Scientist: The target is a DUF3303 domain-containing protein from the Terrabacteria group, possibly just one domain of it: MLFHVTHIHSPETCPAHDPEQARATFGKILGSAEEIGVKLVGAWVDGPAHTAYFVVETDSAEKLFDLFYPALDIASAEISPVEDTLALFKRRFAEQKG

The starting antibody Fv, numbered sequentially along each chain, is: VH: QVQLQESGAELVRPGASVKLSCKASGYTDNLNPMNWVKQRPGQGLEWIGNIIFFFDGANYNQKFKDKATLTVDKSSNTAYIQLSSPTSEDSAVYYCTRPHLGVYYWGQGTTLTVSA VL: DIQLTQSPALMSASPGEKVTMTCSASSSVSYMYWYQQKPRSSPKPWIYLTSKLASGVPARFSGSGSGTSYSLTISSMEAEDAATYYCQQEGRYTSTFGGGTKLELK

The predicted pose of the binder on its target:
């Protein structure tokens, strides 16, 4: 199951100028996904907006808490289930071409 | 702005189950836990437990594990605490509190009175 | 479970005095949170992430500490600062509060 994650921190809590905090939060998230059993499909940052975006795949919502826990003290996260619209449309159009 | 709005004061008889609510407004995040806190008159703050809206996962202070049940309604962004078999020891103000961008915001508190 | 011990439980200060209260944890924590509570009011966020002041908190307040030892300091006591102050830590599964320090105006 795919999930979209919006991860927001404030300018006051931003780890960008603290390499140890950045490793302990974002670095830990990026580095621990496979071990936790979460496929990291993509990760992006909008630095000026203090926002990171993730698309992840997992069979367990509890694994998402485990994955993002290292940053929950400095940040807030919104998780939404999503579907791959390109794959969905490709299947529908393939059925019509028959 | 984020806000937490709790349900109104309750007066119940001993043993009558009670359910208190906390509605979160302005929160788009759903992974940061909602906490429940008890405060008896003239006493300090006791952490009861927390619950995560996204997957309805609850954690409890061992003292309250058999007393409190935490649930959420994701569609209304509302958290609930149900107290089983209330006694006079359960008479207290119950707060909800939830972090947003590192800061814990608090509801106004719900006073529960368990009649003698 | 991490236990938080606040000291002193009760203290008094005259206007203009420097006030320091402490919060000790039974094991190392990453951050300490502080709340101000006045009678018949909900606790208000006061200091978050150990040293950051919540919105509207006067600059005379500061927080510091690391590991197991944390403190809240008021550089110059004012009458409005009389209140009870609680510390809190949040772990992965559980959270705890200190017993509180009641600060009275002398």
């Amino acid at each position: 199951m795919l999930f979209h994650v919006t991860h927001i921190h404030s300018p006051e809590t931003c780890p960008a100028h603290d390499p140890e905090q950045a490793r302990a939060t974002f670095g830990k998230i990026l580095g621990s996904a496979e071990e936790i059993g979460v496929k990291l499909v993509g990760a992006w940052v909008d630095g000026p907006a203090h926002t990171a975006y993730f698309v992840v795949e997992t069979d367990s919502a509890e694994k998402l808490f485990d994955l993002f826990y290292p940053a929950l003290d400095i940040a807030s996260a919104e998780i939404s289930p999503v579907e791959d619209t390109l794959a969905l449309f490709k299947r529908r159009f393939a059925e019509q071409k028959g | 702005q984020v806000q937490l709005q709790e349900s109104g004061a309750e007066l119940v008889r001993p043993g009558a189950s009670v359910k208190l609510s906390c509605k979160a407004s302005g929160y788009t995040d759903n992974l940061n836990p909602m906490n429940w806190v008890k405060q008896r008159p003239g006493q300090g703050l006791e952490w009861i437990g927390n619950i995560i809206f996204f997957f309805d996962g609850a954690n409890y202070n061992q003292k309250f594990k058999d007393k409190a049940t935490l649930t959420v309604d994701k569609s209304s962004n509302t958290a609930y605490i149900q107290l089983s078999s209330p006694t006079s020891e359960d008479s207290a103000v119950y707060y909800c509190t939830r972090p947003h961008l590192g800061v814990y915001y608090w509801g106004q508190g719900t006073t529960l009175t368990v009649s003698a | 479970d991490i236990q938080l011990t606040q000291s002193p439980a009760l203290m008094s200060a005259s206007p203009g005095e420097k006030v320091t209260m402490t919060c000790s944890a039974s094991s190392s924590v990453s951050y300490m949170y502080w709340y101000q509570q006045k009678p018949r009011s909900s606790p208000k966020p006061w200091i978050y992430l150990t040293s950051k002041l919540a919105s509207g908190v006067p600059a005379r307040f500061s927080g510091s500490g690391s590991g197991t030892s944390y403190s809240l300091t008021i550089s110059s006591m004012e009458a409005e600062d009389a209140a009870t102050y609680y510390c809190q830590q949040e772990g992965r599964y559980t959270s705890t509060f200190g017993g509180g320090t009641k600060l009275e105006l002398k």

Colleague: All the structures and effects here come from computation, not experiment.

Scientist: The first step puts tyrosine in place of heavy-chain Asp29, isoleucine in place of heavy-chain Leu31, leucine in place of heavy-chain Pro99 and leucine in place of light-chain Arg92. How does the interaction change?

Colleague: It is predicted to be greatly diminished. The variant has no reliable placement, so its contacts are unknown. The substitutions put at risk Leu31's hydrophobic contacts and Arg92's salt bridge to target Asp66, but none can be blamed individually.

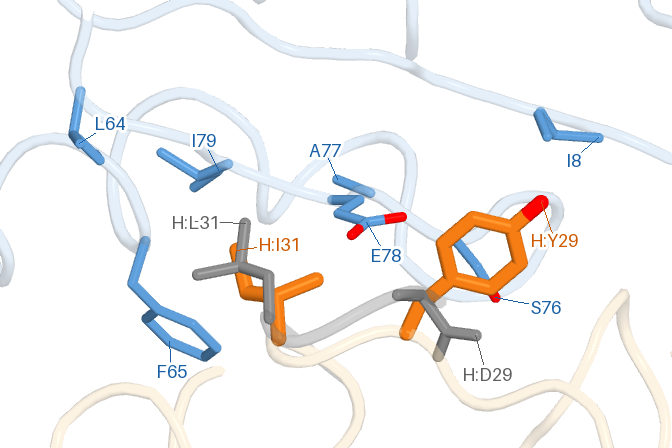
Heavy-chain Ile31 and Tyr29 near target Phe65, Ser76 and Ala77, with old side chains gray, new ones orange and target residues blue. These views use one predicted model apiece and draw its polar contacts as dashes; the discussion ignores those that don't recur across predictions.

Scientist: Weaker or stronger with only isoleucine in place of heavy-chain Leu31?

Colleague: Much weaker, by prediction, and again the pose is uncertain. Leu31 nestles among target Phe65, Phe68, Leu72, Ala77 and Ile79. Isoleucine is similarly hydrophobic but branches nearer the backbone, so shape probably matters here.

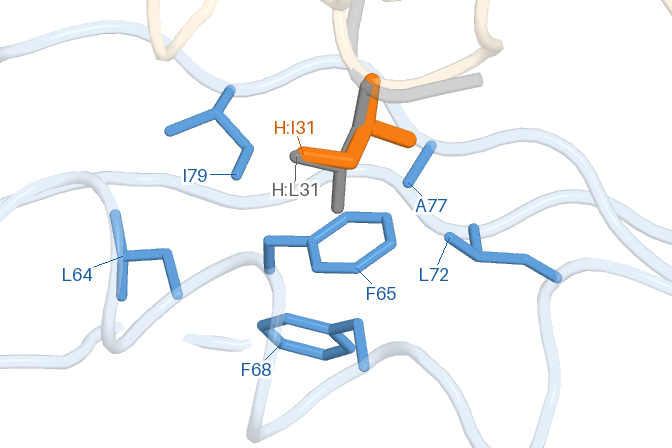
Isoleucine in place of heavy-chain Leu31, laid onto the earlier pose near target Phe65, Phe68 and Leu72.

Scientist: Is binding lost with glutamine in place of light-chain Tyr48?

Colleague: Yes, predicted binding declines, with no dependable pose. This framework tyrosine only grazes target Glu12 and Thr13, so its contacts hardly explain the loss. It may support neighbouring loops.

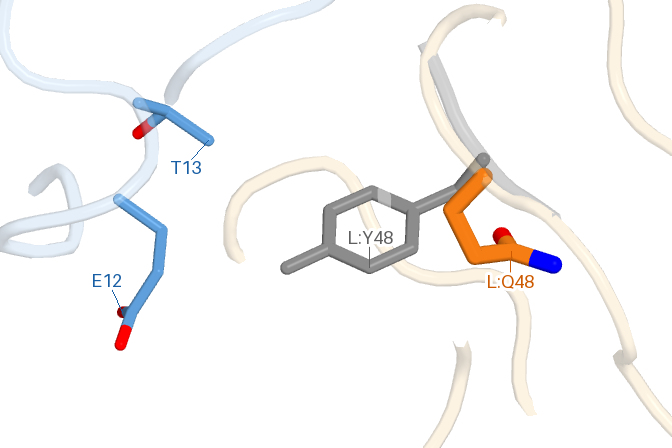
Glutamine in place of light-chain Tyr48, laid onto the earlier pose near target Glu12 and Thr13.

Scientist: Does serine in place of heavy-chain His100 compromise recognition?

Colleague: Yes, severely in the prediction, and the docking becomes uncertain. His100 merely brushes target Ser76, which offers little explanation. Perhaps its ring helps shape CDR-H3.

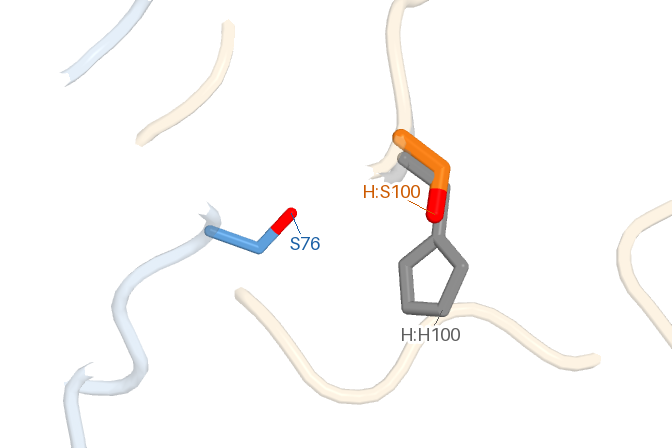
Serine in place of heavy-chain His100, near target Ser76.

Scientist: Relative to the current lead, is the variant with arginine in place of heavy-chain Pro99 tighter or looser?

Colleague: Much tighter, as modelled, and it becomes the current lead. Proline scarcely reaches target Ser76, whereas arginine forms a salt bridge with target Asp73 and a hydrogen bond to the Leu72 backbone. Its reach and positive charge seem to outweigh hydrogen bonds lost elsewhere.

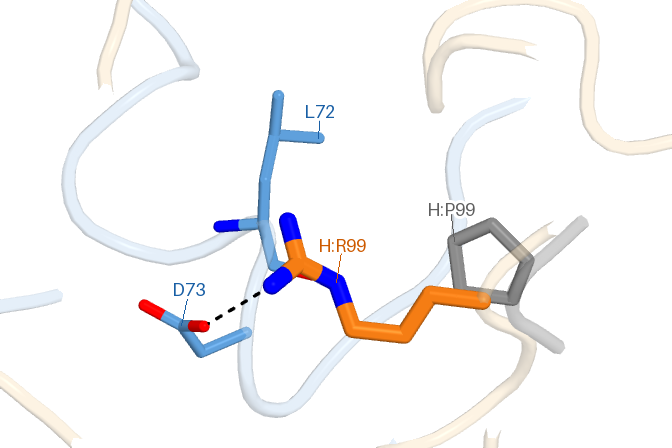
Arginine in place of heavy-chain Pro99, near target Leu72 and Asp73.

Scientist: Next come tryptophan in place of heavy-chain Phe54, methionine in place of heavy-chain Phe55, phenylalanine in place of light-chain Tyr31 and arginine in place of light-chain Gly91. What happens to the interaction?

Colleague: The computed interaction is sharply diminished. Trp54 finds no new partners, Met55 loses target Glu62, and Phe31 lacks the hydroxyl that bonded to target Gln21. Arg91, like glycine, hardly meets target Tyr69. Added bulk and lost contacts could both contribute.

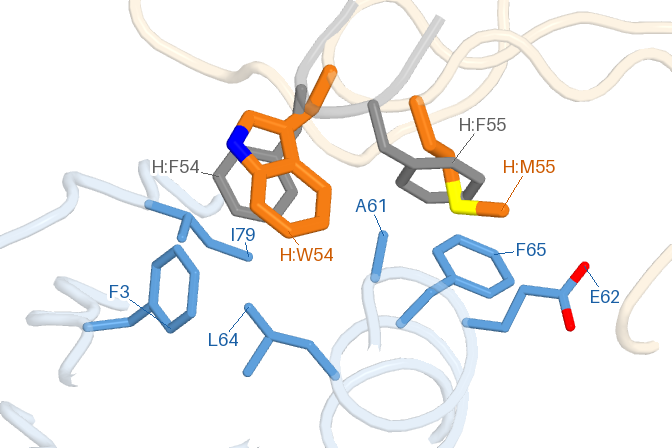
Heavy-chain Trp54 and Met55 near target Phe3, Ala61, Glu62 and Phe65.

Scientist: Weaker or stronger with glycine in place of light-chain Tyr33?

Colleague: Neither, according to the prediction, so tyrosine stays. Its hydrogen bond to target Asp73 disappears, while heavy-chain Thr28 gains one to target Glu78. The lost bond may be dispensable, or simply offset.

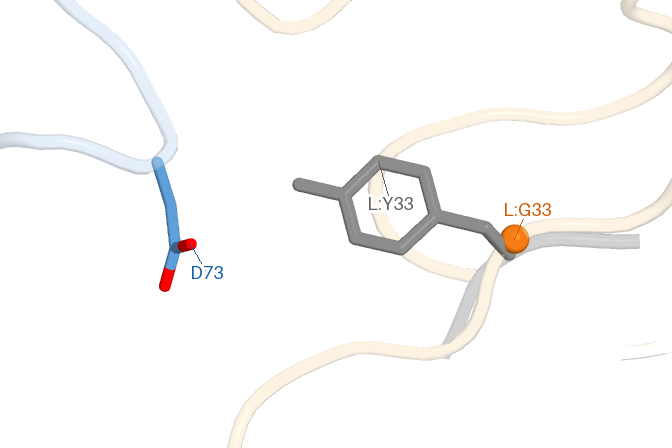
Glycine in place of light-chain Tyr33, near target Asp73.

Scientist: Is binding lost with arginine in place of light-chain Lys52?

Colleague: No, it's expected to be preserved, and the current lead stands. Both side chains donate a hydrogen bond to the backbone of target Glu12. Arginine's extra contact with Glu12 and Thr13 brings no clear benefit.

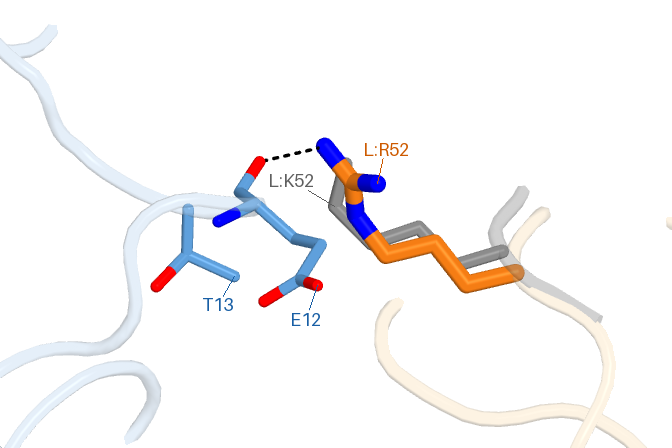
Arginine in place of light-chain Lys52, near target Glu12 and Thr13.

Scientist: Does leucine in place of heavy-chain Phe54 compromise recognition?

Colleague: No, predicted recognition improves, and this becomes the current lead. Leucine keeps target Ala61 and Ile79 but gives up Phe3 and Leu64, while light-chain Arg92 gains contact with target Phe65. A smaller hydrophobic side chain may let the binder settle more comfortably.

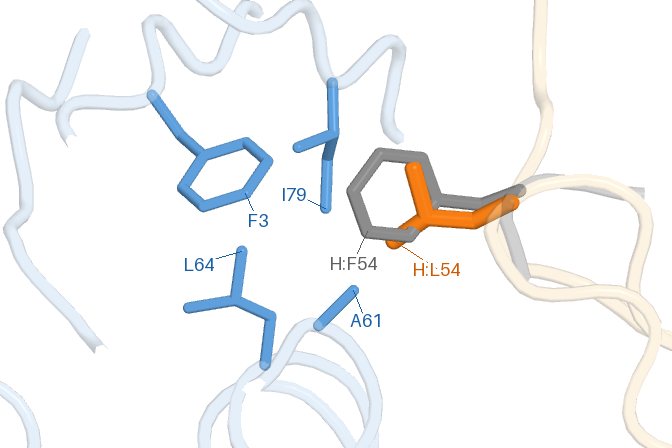
Leucine in place of heavy-chain Phe54, near target Phe3, Ala61, Leu64 and Ile79.

Scientist: Take phenylalanine in place of heavy-chain Leu31, serine in place of heavy-chain Asn32, leucine in place of heavy-chain Ile52 and isoleucine in place of light-chain Leu49. Tighter or looser than the current lead?

Colleague: Far looser in the model, with no trustworthy arrangement on the target. Leu31 is already known to be sensitive, and Asn32 was hydrogen-bonding to the backbone of target Ala75. Either loss is a plausible cause, but this step cannot separate the substitutions.

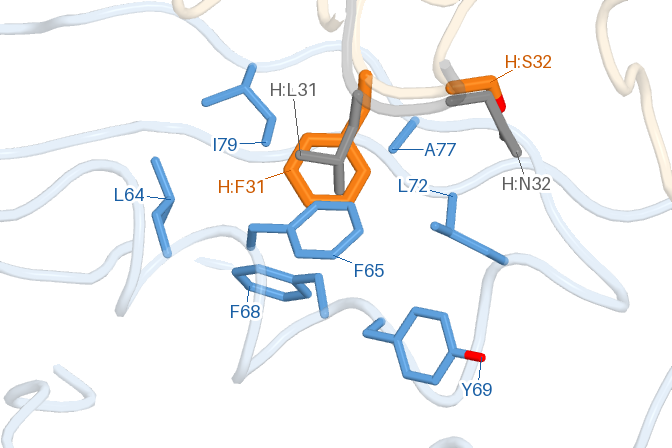
Heavy-chain Phe31 and Ser32 near target Phe65, Phe68, Leu72 and Ala77.

Scientist: What do asparagine in place of heavy-chain Thr28, isoleucine in place of heavy-chain Phe55, lysine in place of heavy-chain Leu101 and arginine in place of light-chain Tyr31 do to the interaction?

Colleague: They are predicted to enhance it, and all are carried forward. Lys101 keeps target Ile8 and His9, reaches Ser10 and bonds through its backbone to Ser76. Arg31 trades a hydrogen bond to target Gln21 for a salt bridge to Asp73, while heavy-chain Arg99 loses its own bridge there. Asn28 touches target Glu78 without threonine's hydrogen bond, and Ile55 lets go of target Phe65. Heavy-chain Tyr27 also gains contacts, so the credit belongs to the set.

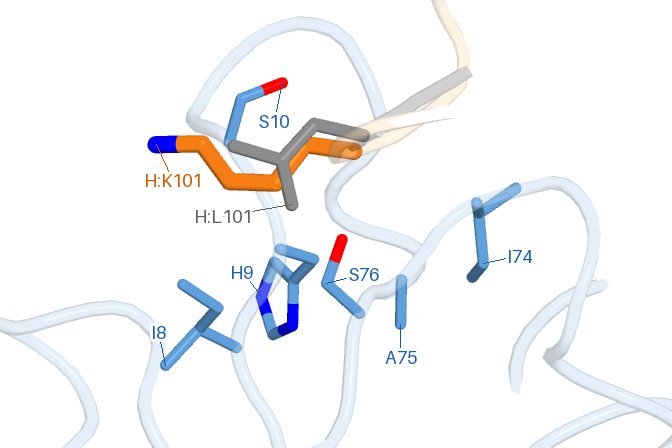
Lysine in place of heavy-chain Leu101, near target Ile8, His9, Ser10 and Ser76.

Scientist: Weaker or stronger with lysine in place of light-chain Arg92?

Colleague: Neither, as computed, so arginine remains. Lysine preserves the salt bridge to target Asp66, the contacts with Phe65 and Tyr69, and the backbone-mediated bond to Tyr69. Either long, positive side chain appears to serve.

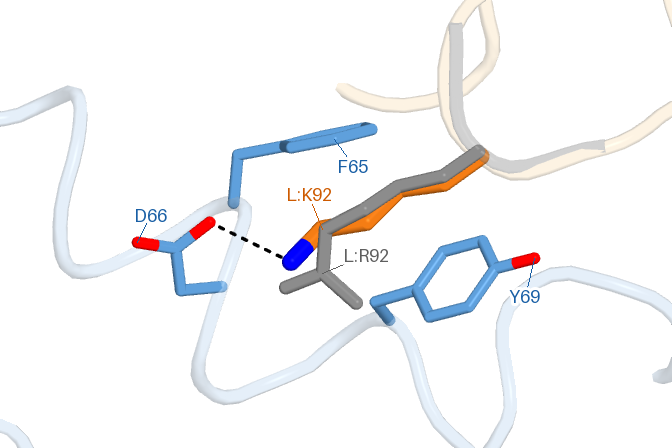
Lysine in place of light-chain Arg92, near target Phe65, Asp66 and Tyr69.

Scientist: Is binding lost with glutamate in place of heavy-chain Asp29?

Colleague: No, modelled binding holds about level, and aspartate is kept. Both carboxylates hydrogen-bond to target Ser76. The extra length seems tolerated, although heavy-chain Tyr27 and Leu54 shed some contacts.

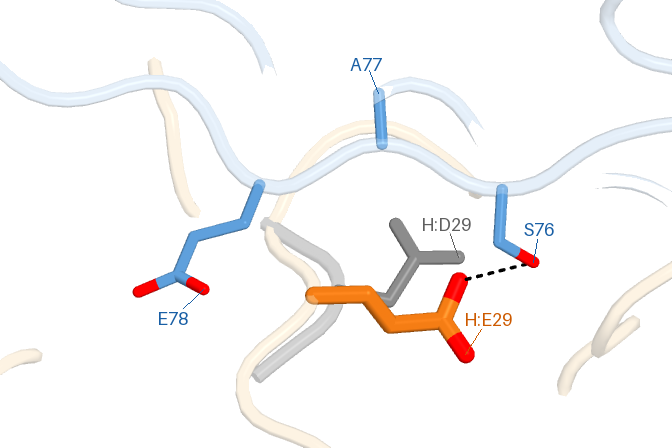
Glutamate in place of heavy-chain Asp29, near target Ser76.

Scientist: Does glutamine in place of light-chain Arg92 compromise recognition?

Colleague: Yes, recognition is predicted to suffer. Glutamine still meets target Phe65 and Tyr69, but offers Asp66 a neutral hydrogen bond instead of a salt bridge. Since lysine is tolerated, positive charge is probably what counts.

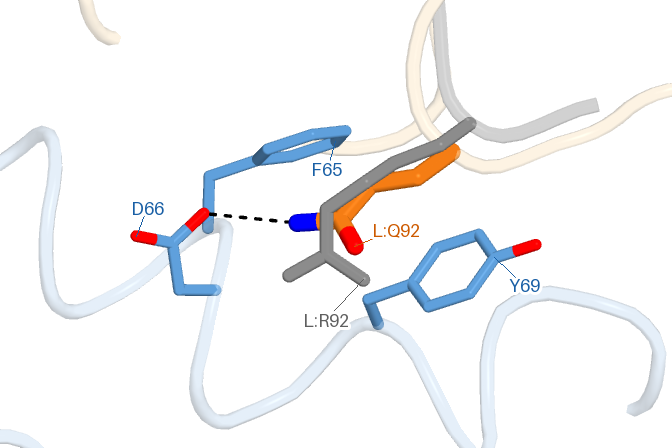
Glutamine in place of light-chain Arg92, near target Phe65, Asp66 and Tyr69.

Scientist: Against the current lead, is lysine in place of light-chain Arg31 tighter or looser?

Colleague: Neither; predicted affinity is about the same, and arginine stays. Lysine lies less closely against target Asp73 but keeps the salt bridge, which again suggests that charge matters more than exact shape.

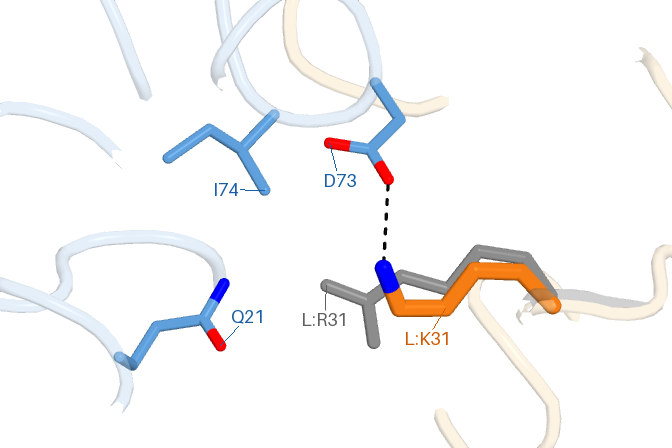
Lysine in place of light-chain Arg31, near target Asp73.

Scientist: How does leucine in place of heavy-chain Ile52, by itself, alter the interaction?

Colleague: The modelled interaction is diminished. Both residues touch target Phe65, but heavy-chain Leu31 now loses target Leu72, and heavy-chain Leu54 loses target Ile79. The different branching may nudge these neighbours out of position.

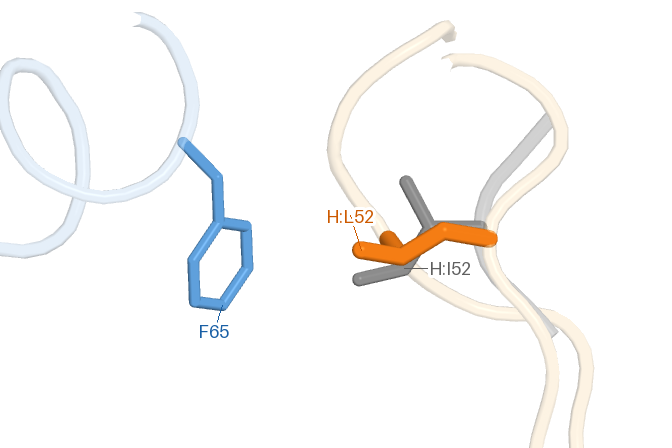
Leucine in place of heavy-chain Ile52, near target Phe65.

Scientist: Weaker or stronger with threonine in place of heavy-chain Asp29, isoleucine in place of heavy-chain Leu54, isoleucine in place of heavy-chain Gly102 and leucine in place of light-chain Lys52?

Colleague: Weaker, by prediction. Ile102 gains contact with target Ser10 and Ile74, and Thr29 bonds to the target's Ala77 backbone instead of Ser76. But Ile54 loses target Ala61 and Leu64, and Leu52 cannot hydrogen-bond to target Glu12. Together, the losses apparently outweigh the gains.

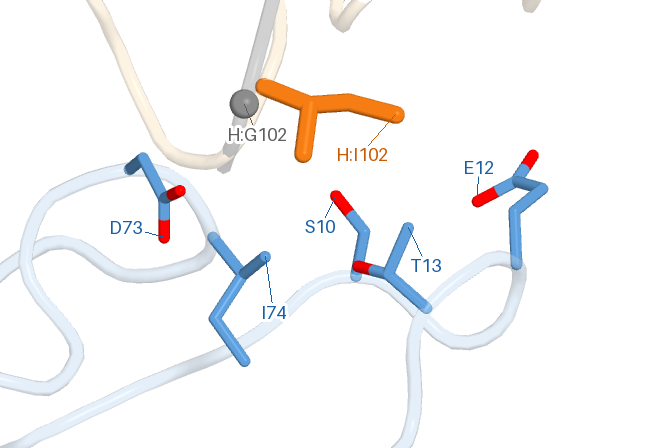
Isoleucine in place of heavy-chain Gly102, near target Ser10 and Ile74.

Scientist: Which design comes out best overall?

Colleague: The one carrying heavy-chain Asn28, Leu54, Ile55, Arg99 and Lys101 with light-chain Arg31. It is predicted to bind far better than the start, with a confidently modelled interface: VH: QVQLQESGAELVRPGASVKLSCKASGYNDNLNPMNWVKQRPGQGLEWIGNIIFLIDGANYNQKFKDKATLTVDKSSNTAYIQLSSPTSEDSAVYYCTRRHKGVYYWGQGTTLTVSA VL: DIQLTQSPALMSASPGEKVTMTCSASSSVSRMYWYQQKPRSSPKPWIYLTSKLASGVPARFSGSGSGTSYSLTISSMEAEDAATYYCQQEGRYTSTFGGGTKLELK

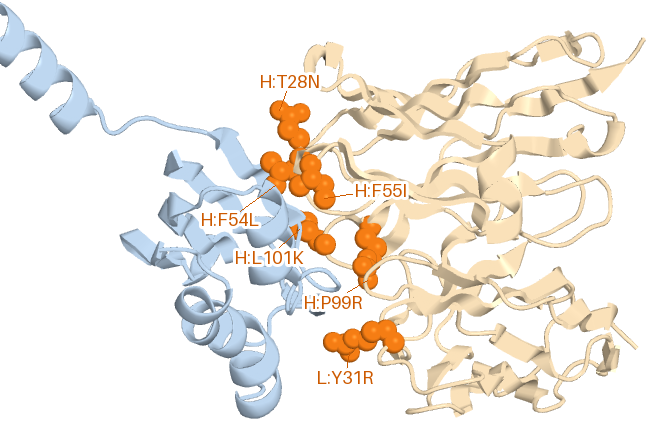
The whole final complex, with the target pale blue, the binder pale orange and side chains that differ from the start as orange spheres.

Scientist: So what does this target want from a binder?

Colleague: The predictions favor well-fitted hydrophobic side chains around target Phe65 and Ile79: leucine at heavy-chain 31, isoleucine at 52, and leucine rather than phenylalanine at 54. They also favor positive charge near target Asp66 and Asp73, with arginine or lysine at light-chain 92 and 31, and arginine at heavy-chain 99.

Along target residues 75 to 79, the favored design makes hydrogen bonds through heavy-chain Asp29, Asn30, Asn32, His100 and the Lys101 backbone. Light-chain 52 takes lysine or arginine to reach the backbone of target Glu12.

The predictions argue against swapping leucine and isoleucine at heavy-chain 31 or 52, and against neutralizing light-chain 92. They also warn against serine at heavy-chain 100 and glutamine at light-chain 48, where the original residues matter more than their sparse starting contacts suggest.